# A minibinder against a Neisseriaceae thioesterase domain

The target is a thioesterase domain-containing protein from Neisseriaceae. Its site joins helices near both ends of the chain with an interior loop, presenting hydrophobic and polar side chains to a 69-residue minibinder. All structures and binding outcomes here are computed predictions, not measurements.

Target sequence: MTEPVNLVVYEALKNHYVHLPHCKILNLQFEHTIHRSPTLSVGWREDLMGNSSNQVIHGGVITTLVDVASATAVAAHLPEFETLATLDMRIDYLHAATPKQRIYATSDCYRLSGQVAFVHTTCYHDNQIDHPIALGMATFMRTPIPAHLKAYIHKELAL

Starting binder: SRRRKASILLPATDDEIDYYLESLRNNPSVSSVSDDEFSYSKDGRYLYRVRPIEDDGQKYILILVEEED

This is the structural model for those sequences.
């Protein structure tokens, strides 16, 4: 079975994401993880369709969902925590998102090499992953925790 | 102890740190260890300790995780 490689790290990252401002503003939801592929979602809200806040809703909603879902997919493959930085993200918008419908994103980390992780993401409504509204491709730079910070952290955990 | 432990080190801006810490301060289920350090238990399974740190000009949110007995 293909559960996350390190469940403690994975669960901790999921718990952290709900505290990030942009994730709280959008109320991103973690749906499930199947074979190390997480599915996240964002619900429709009328206030996200407002005036000046619209900059986050349409232009940024899919971008934020893909970014967080992609990072979560990488985390599912990590034996220990590593800092992730987005190197590249490309989103192909296939169809306008349907108003009043929840948007789902399922991400697959399909290559984890040296210093880079590769992820693709499918965005869709309901259970219609075969009829995507957007497709995302992301790459992340992987950086291990620096050795001196590991030593500090080791002392903090009384190891 | 046989308890599993992990650490999460997340790069963060000052605004992200301020928001995160204020969110923890306002949560009645979270204990304040100090002005900038907090702890909480999730589902009786994981104990989290959270604090900001800075290294070489880069700020982080450090999350220490320990499996509970």
């Amino acid at each position: 079975m293909t559960e996350p490689v390190n469940l403690v790290v994975y669960e901790a990252l999921k718990n952290h994401y709900v505290h990030l401002p942009h994730c709280k503003i959008l109320n991103l939801q973690f749906e499930h993880t199947i074979h190390r592929s997480p599915t996240l979602s964002v619900g429709w809200r009328e206030d996200l369709m407002g005036n000046s806040s619209n900059q986050v809703i349409h232009g940024g909603v899919i971008t934020t969902l893909v970014d967080v879902a992609s990072a979560t997919a990488v985390a599912a493959h990590l034996p220990e925590f590593e800092t992730l930085a987005t190197l590249d993200m490309r989103i192909d918008y296939l169809h306008a998102a349907t108003p009043k419908q929840r948007i789902y994103a399922t991400s697959d980390c399909y290559r984890l090499s040296g210093q880079v992780a590769f992820v693709h993401t499918t965005c869709y409504h309901d259970n219609q992953i075969d009829h995507p509204i957007a497709l995302g491709m992301a790459t992340f730079m992987r950086t291990p925790i620096p050795a001196h910070l590991k030593a500090y952290i080791h002392k903090e955990l009384a190891l | 102890s046989r308890r599993r432990k992990a650490s999460i080190l997340l790069p963060a801006t000052d605004d992200e740190i301020d928001y995160y810490l204020e969110s923890l301060r306002n949560n009645p289920s979270v204990s304040s260890v100090s002005d900038d350090e907090f702890s909480y238990s999730k589902d009786g399974r994981y104990l989290y300790r959270v604090r900001p740190i800075e290294d070489d000009g880069q700020k982080y949110i450090l999350i220490l995780v320990e499996e509970e007995d």

Initially, the binder's first strand lies against target Phe81 and nearby aliphatic residues, while its helix meets target His16 and His19. Its fourth and fifth strands reach the target's C-terminal helix, including Tyr152 and Glu156. Each mutant is built from the running best and compared with it.

## p.Arg3Pro/p.Pro28Glu

The pair p.Arg3Pro/p.Pro28Glu appears to boost predicted binding greatly. Neither binder loop position previously held a steady contact. Now Pro3 rests against target Asn6, while Glu28 and binder Ser23 both hydrogen-bond to target His19. A carboxylate suits a histidine donor, although either edit could account for the gain. Both enter the running best.

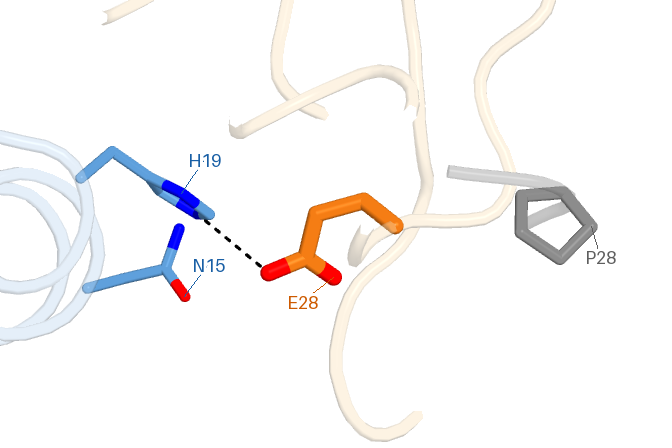
The p.Pro28Glu site with target Asn15 and His19, the old binder overlaid on the new pose (old side chain gray, new orange, target residues blue). Here and below, any dashes link polar atoms that lie close in one sampled model; the text counts only contacts that most of the models share.

## p.Leu10Trp

For predicted binding, p.Leu10Trp is beneficial. Leucine in the binder's first strand touched target His16 and Phe81; tryptophan keeps both and adds Leu13, Tyr17 and Leu20. The broad indole probably covers this aromatic and aliphatic patch more fully. The edit is carried forward.

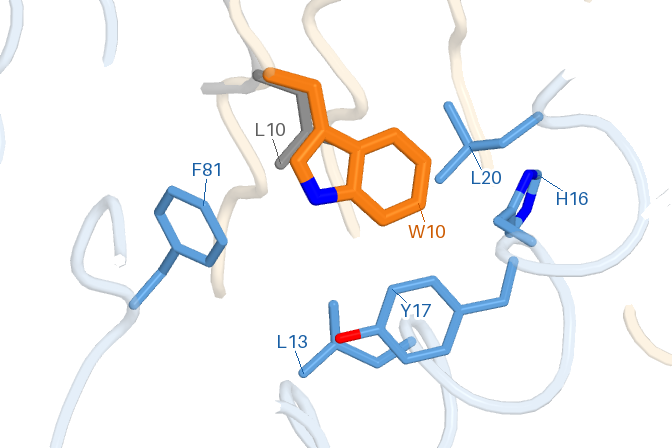
The p.Leu10Trp edit with target Leu13, His16, Tyr17, Leu20 and Phe81.

## p.Tyr20Phe/p.Arg45Leu

Applied to this binder, p.Tyr20Phe/p.Arg45Leu is predicted to be highly detrimental. Without its hydroxyl, binder helix residue 20 loses a hydrogen bond to target His16; it also leaves target Leu20, retaining only His19. Strand residue Arg45 merely grazed target Leu7, so the tyrosine is the likelier cause, though this is unproven.

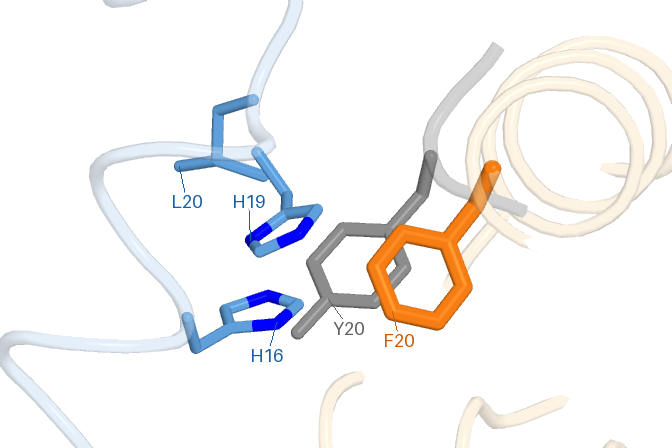
The p.Tyr20Phe edit with target His16, His19 and Leu20.

## p.Trp10Leu/p.Tyr20Phe

The combination p.Trp10Leu/p.Tyr20Phe pushes predicted binding sharply downward. Binder Leu10 retains only target His16 from the patch tryptophan covered, and binder Phe20 holds no steady contact. Both original residues met His16 and Leu20 of the target, so the edits may weaken one shared cluster.

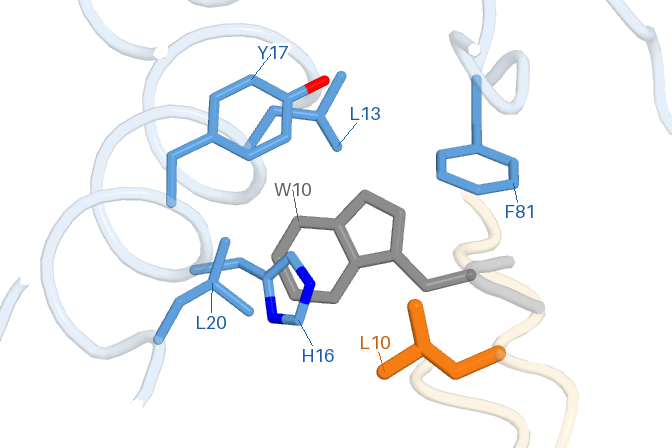
The p.Trp10Leu edit with target Leu13, His16, Tyr17, Leu20 and Phe81.

## p.Leu9Pro/p.Leu24Lys/p.Glu28Gln/p.Tyr48Phe

Following p.Leu9Pro/p.Leu24Lys/p.Glu28Gln/p.Tyr48Phe, the modelled complex shows severely impaired binding. The pose shifts, and binder residue 9 trades target Phe81 for Leu149 and Ile153. Binder residues 24 and 28 release target His19, while Phe48 cannot keep tyrosine's hydrogen bond to target Asn15. Proline may also disturb the first strand, but these effects cannot be separated.

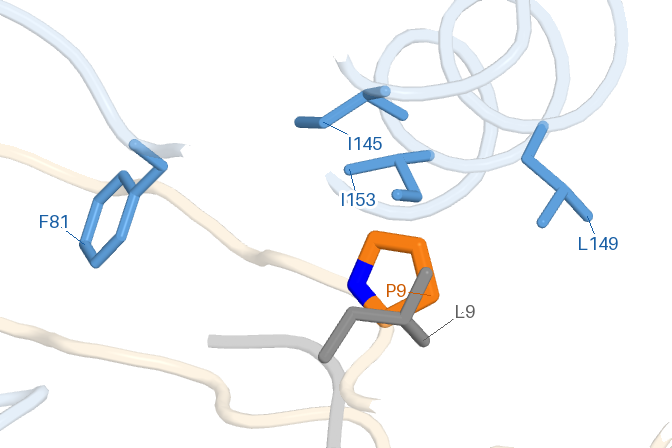
The p.Leu9Pro edit with target Phe81, Ile145, Leu149 and Ile153.

## p.Ser7Ala/p.Asp35Pro/p.Pro52Ala/p.Val65Ala

In the model, p.Ser7Ala/p.Asp35Pro/p.Pro52Ala/p.Val65Ala appears to boost binding. Binder Ala7 keeps serine's contact with target Ile153, offering it a nonpolar surface. Binder Ala65 only brushes target Val8 and Ala12, where valine packed, and positions 35 and 52 have no steady contact before or after. The contacts do not clearly explain the gain. All four edits join the running best.

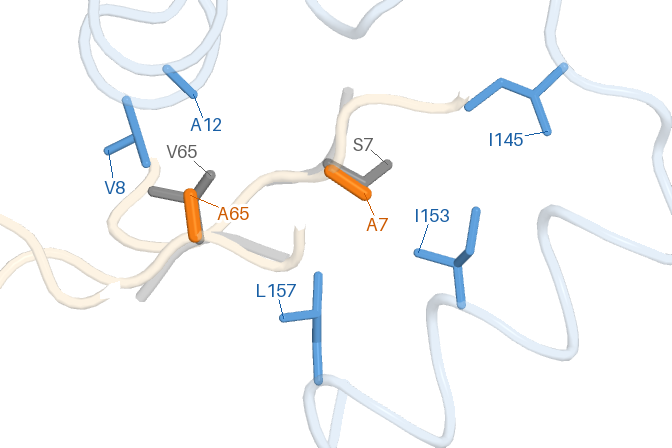
The p.Ser7Ala/p.Val65Ala edits with target Val8, Ala12, Ile145, Ile153 and Leu157.

## p.Arg51Phe

For predicted binding, p.Arg51Phe is detrimental. Arginine in the binder's fourth strand hydrogen-bonded to target Tyr152 and formed a salt bridge with Glu156. Phenylalanine can do neither and scarcely reaches the glutamate, suggesting that this spot favors a charged donor.

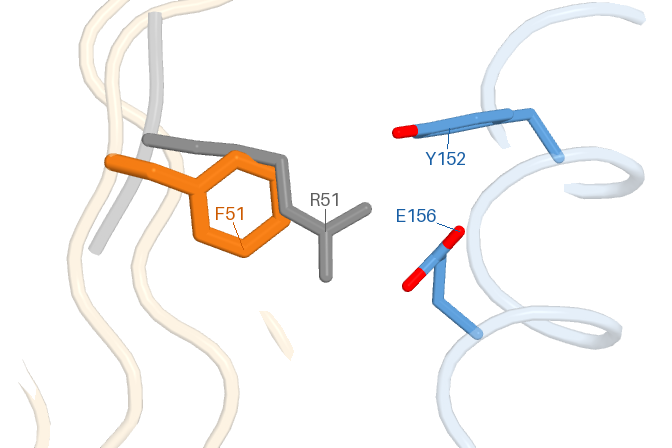
The p.Arg51Phe edit with target Tyr152 and Glu156.

## p.Tyr20Phe/p.Leu64Asp

Applied to the running best, p.Tyr20Phe/p.Leu64Asp is predicted to be very damaging. No reliable pose emerges, so new contacts cannot be read. Besides removing the hydroxyl that bonded to target His16, the pair puts an acid where the binder's fifth strand lay against target Glu156 and Leu157, plausibly causing repulsion.

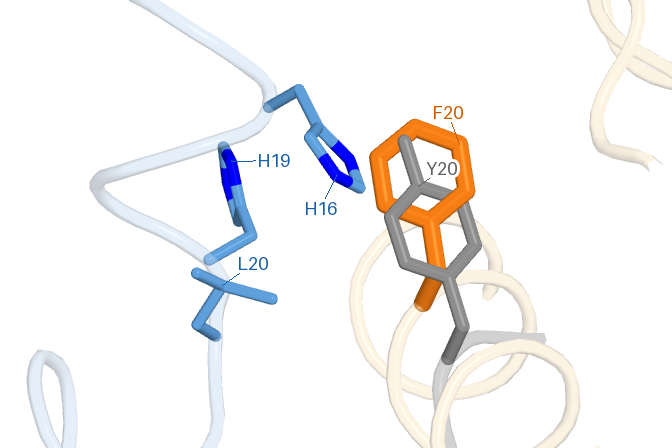
The p.Tyr20Phe edit with target His16, His19 and Leu20.

## p.Ala7Leu

The edit p.Ala7Leu leaves predicted binding about where it was. The longer side chain exchanges target Ile153 for Ile145 and Leu159, while binder Lys5 and Arg49 lose hydrogen bonds to the target backbone. Gains and losses may cancel. The running best keeps alanine.

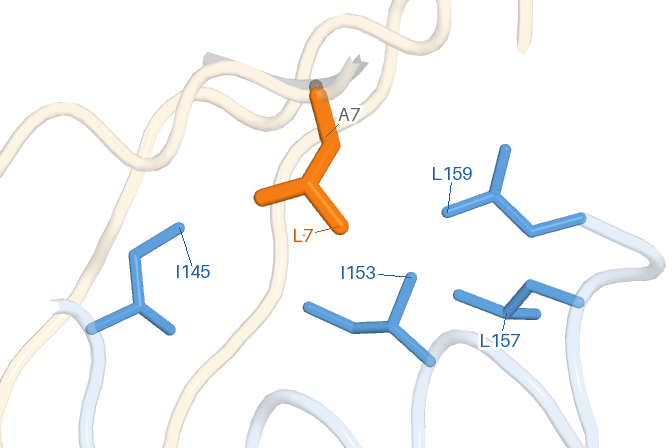
The p.Ala7Leu edit with target Ile145, Ile153, Leu157 and Leu159.

## p.Pro3Arg/p.Trp10Leu/p.Glu28Pro/p.Ala65Val

Following p.Pro3Arg/p.Trp10Leu/p.Glu28Pro/p.Ala65Val, the complex shows greatly impaired predicted binding. These reversions to starting residues remove binder position 3 from target Asn6, position 10 from Tyr17 and Leu20, and position 28 from His19. Restored packing of binder Val65 against target Val8 and Ala12 does not appear to compensate.

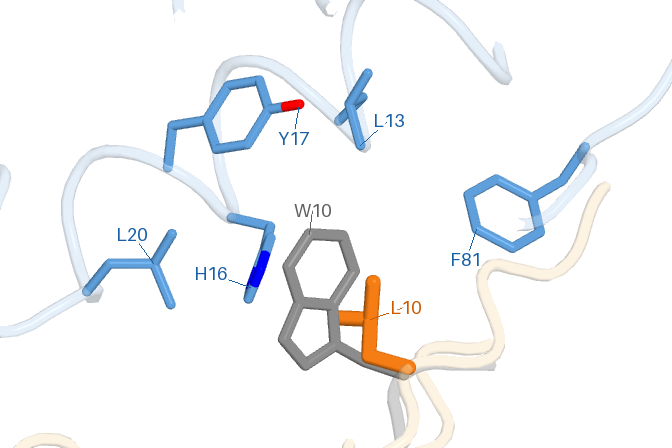
The p.Trp10Leu edit with target Leu13, His16, Tyr17, Leu20 and Phe81.

## p.Trp10Tyr

Computationally, p.Trp10Tyr appears to compromise binding. Tyrosine keeps target His16 and Leu20 but loses Tyr17 and Phe81. Aromatic character alone seems insufficient: a single ring apparently cannot span what the indole does.

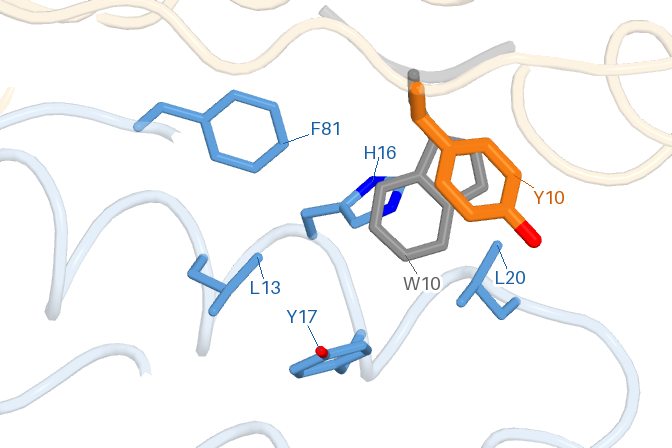
The p.Trp10Tyr edit with target Leu13, His16, Tyr17, Leu20 and Phe81.

## p.Ser23Tyr/p.Leu62Phe

For predicted binding, p.Ser23Tyr/p.Leu62Phe is strongly detrimental. Binder helix residue 23 replaces its hydrogen bond to target His19 with packing against His19 and Lys24. In the fifth strand, residue 62 leaves target Ile153 for Tyr152 and Glu156. Either ring may be too bulky for its place.

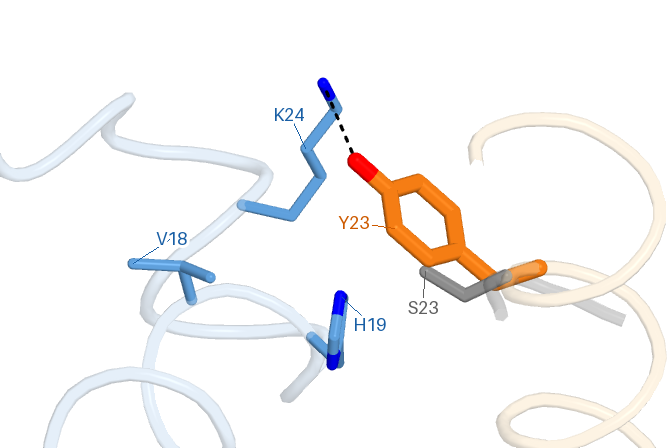
The p.Ser23Tyr edit with target Val18, His19 and Lys24.

## p.Arg49Gln

Applied to this binder, p.Arg49Gln is predicted to be highly detrimental. Arginine in the fourth strand hydrogen-bonded to the backbone of target Glu156; the shorter, neutral glutamine holds no steady contact. Binder Tyr20 also loses its bond to target His16. Since p.Ala7Leu lost the Glu156 bond without net cost, charge or wider rearrangement probably contributes.

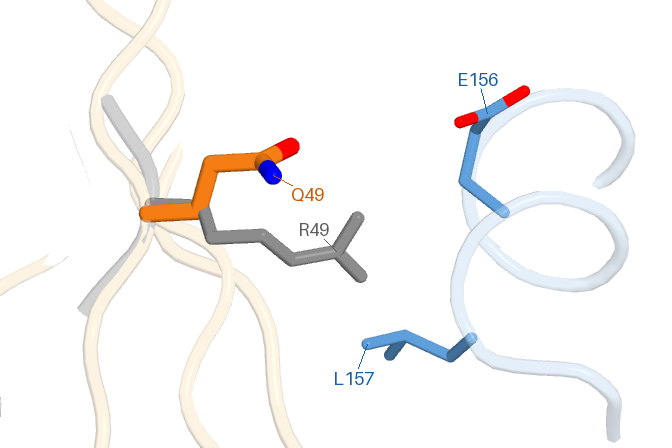
The p.Arg49Gln edit with target Glu156 and Leu157.

## p.Leu24Gly/p.Arg51Tyr

The pair p.Leu24Gly/p.Arg51Tyr pushes predicted binding far downward. Glycine gives up leucine's packing against target His19 and may loosen the binder helix. Binder Tyr51 keeps neither of arginine's interactions with target Tyr152 and Glu156, echoing p.Arg51Phe, although each edit's share is unknown.

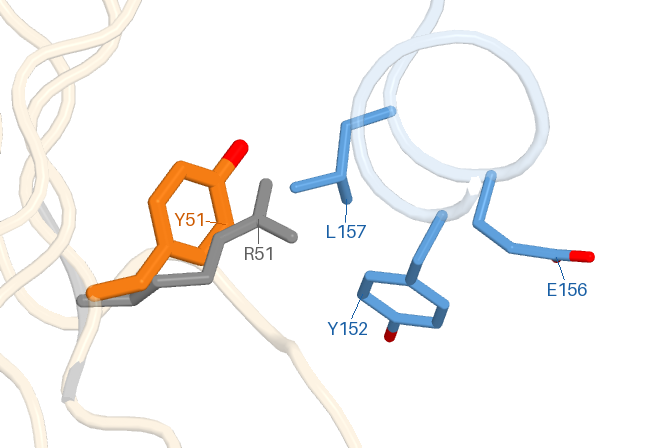
The p.Arg51Tyr edit with target Tyr152, Glu156 and Leu157.

## p.Trp10Leu

Following p.Trp10Leu alone, the modelled complex shows impaired binding. Leucine retains target Phe81 but loses His16, Tyr17 and Leu20, and binder Tyr20 no longer bonds to target His16. This isolated reversion supports the inference that tryptophan's breadth matters.

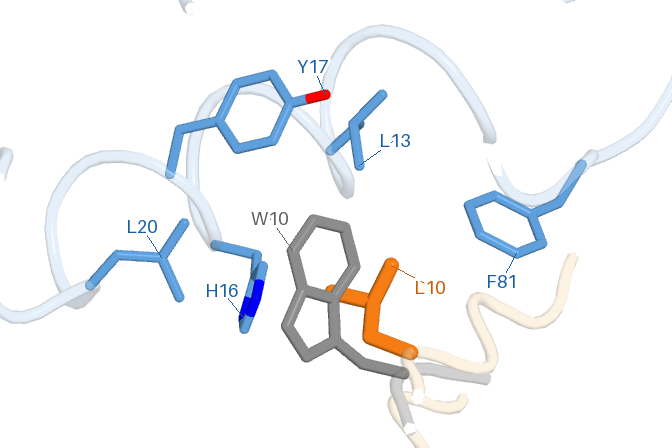
The p.Trp10Leu edit with target Leu13, His16, Tyr17, Leu20 and Phe81.

## p.Ala6Leu/p.Tyr20Asn

The combination p.Ala6Leu/p.Tyr20Asn appears to compromise predicted binding severely. The model finds no dependable pose. Binder Ala6 sat against target Val8 and Val9, where leucine may be crowded, while asparagine probably lacks tyrosine's reach across target His16, His19 and Leu20.

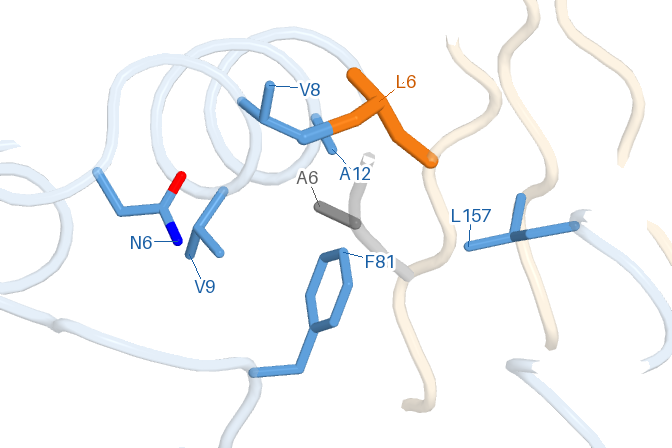
The p.Ala6Leu edit with target Asn6, Val8, Val9, Ala12, Phe81 and Leu157.

## The overall best design

The best design carries p.Arg3Pro/p.Ser7Ala/p.Leu10Trp/p.Pro28Glu/p.Asp35Pro/p.Pro52Ala/p.Val65Ala. It is predicted to bind far better than the starting binder, with a confidently modelled interface.

Final binder: SRPRKAAILWPATDDEIDYYLESLRNNESVSSVSPDEFSYSKDGRYLYRVRAIEDDGQKYILILAEEED

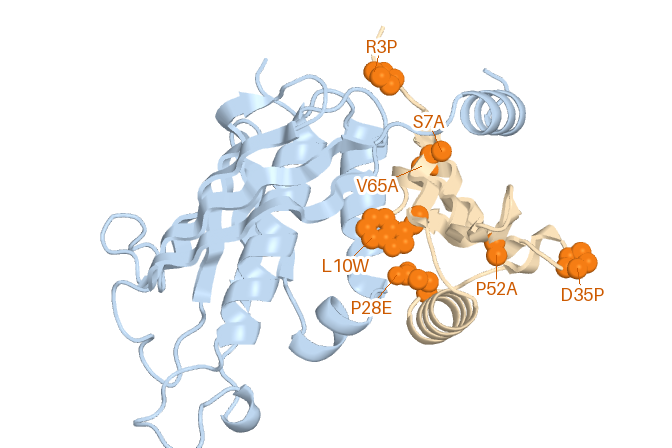
The final complex, with the target pale blue, the binder pale orange and side chains that differ from the start as orange spheres.

## What this target wants

The predictions favor tryptophan at binder position 10, spanning target His16, Tyr17, Leu20 and Phe81, and arginines at binder positions 49 and 51 beside target Glu156. Single edits support all three.

Evidence from combined edits is less certain. It favors binder Tyr20 bonding to target His16, binder Ser23, Leu24 and Glu28 surrounding target His19, and binder leucines at 9, 62 and 64 against the target's C-terminal region. Binder position 7 accepts either alanine or leucine.

The predictions argue against leucine or tyrosine at binder position 10, glutamine at 49 and aromatic rings at 51. More tentatively, they discourage replacing Tyr20, adding bulk at 6, 23 or 62, and placing proline at 9 or an acid at 64.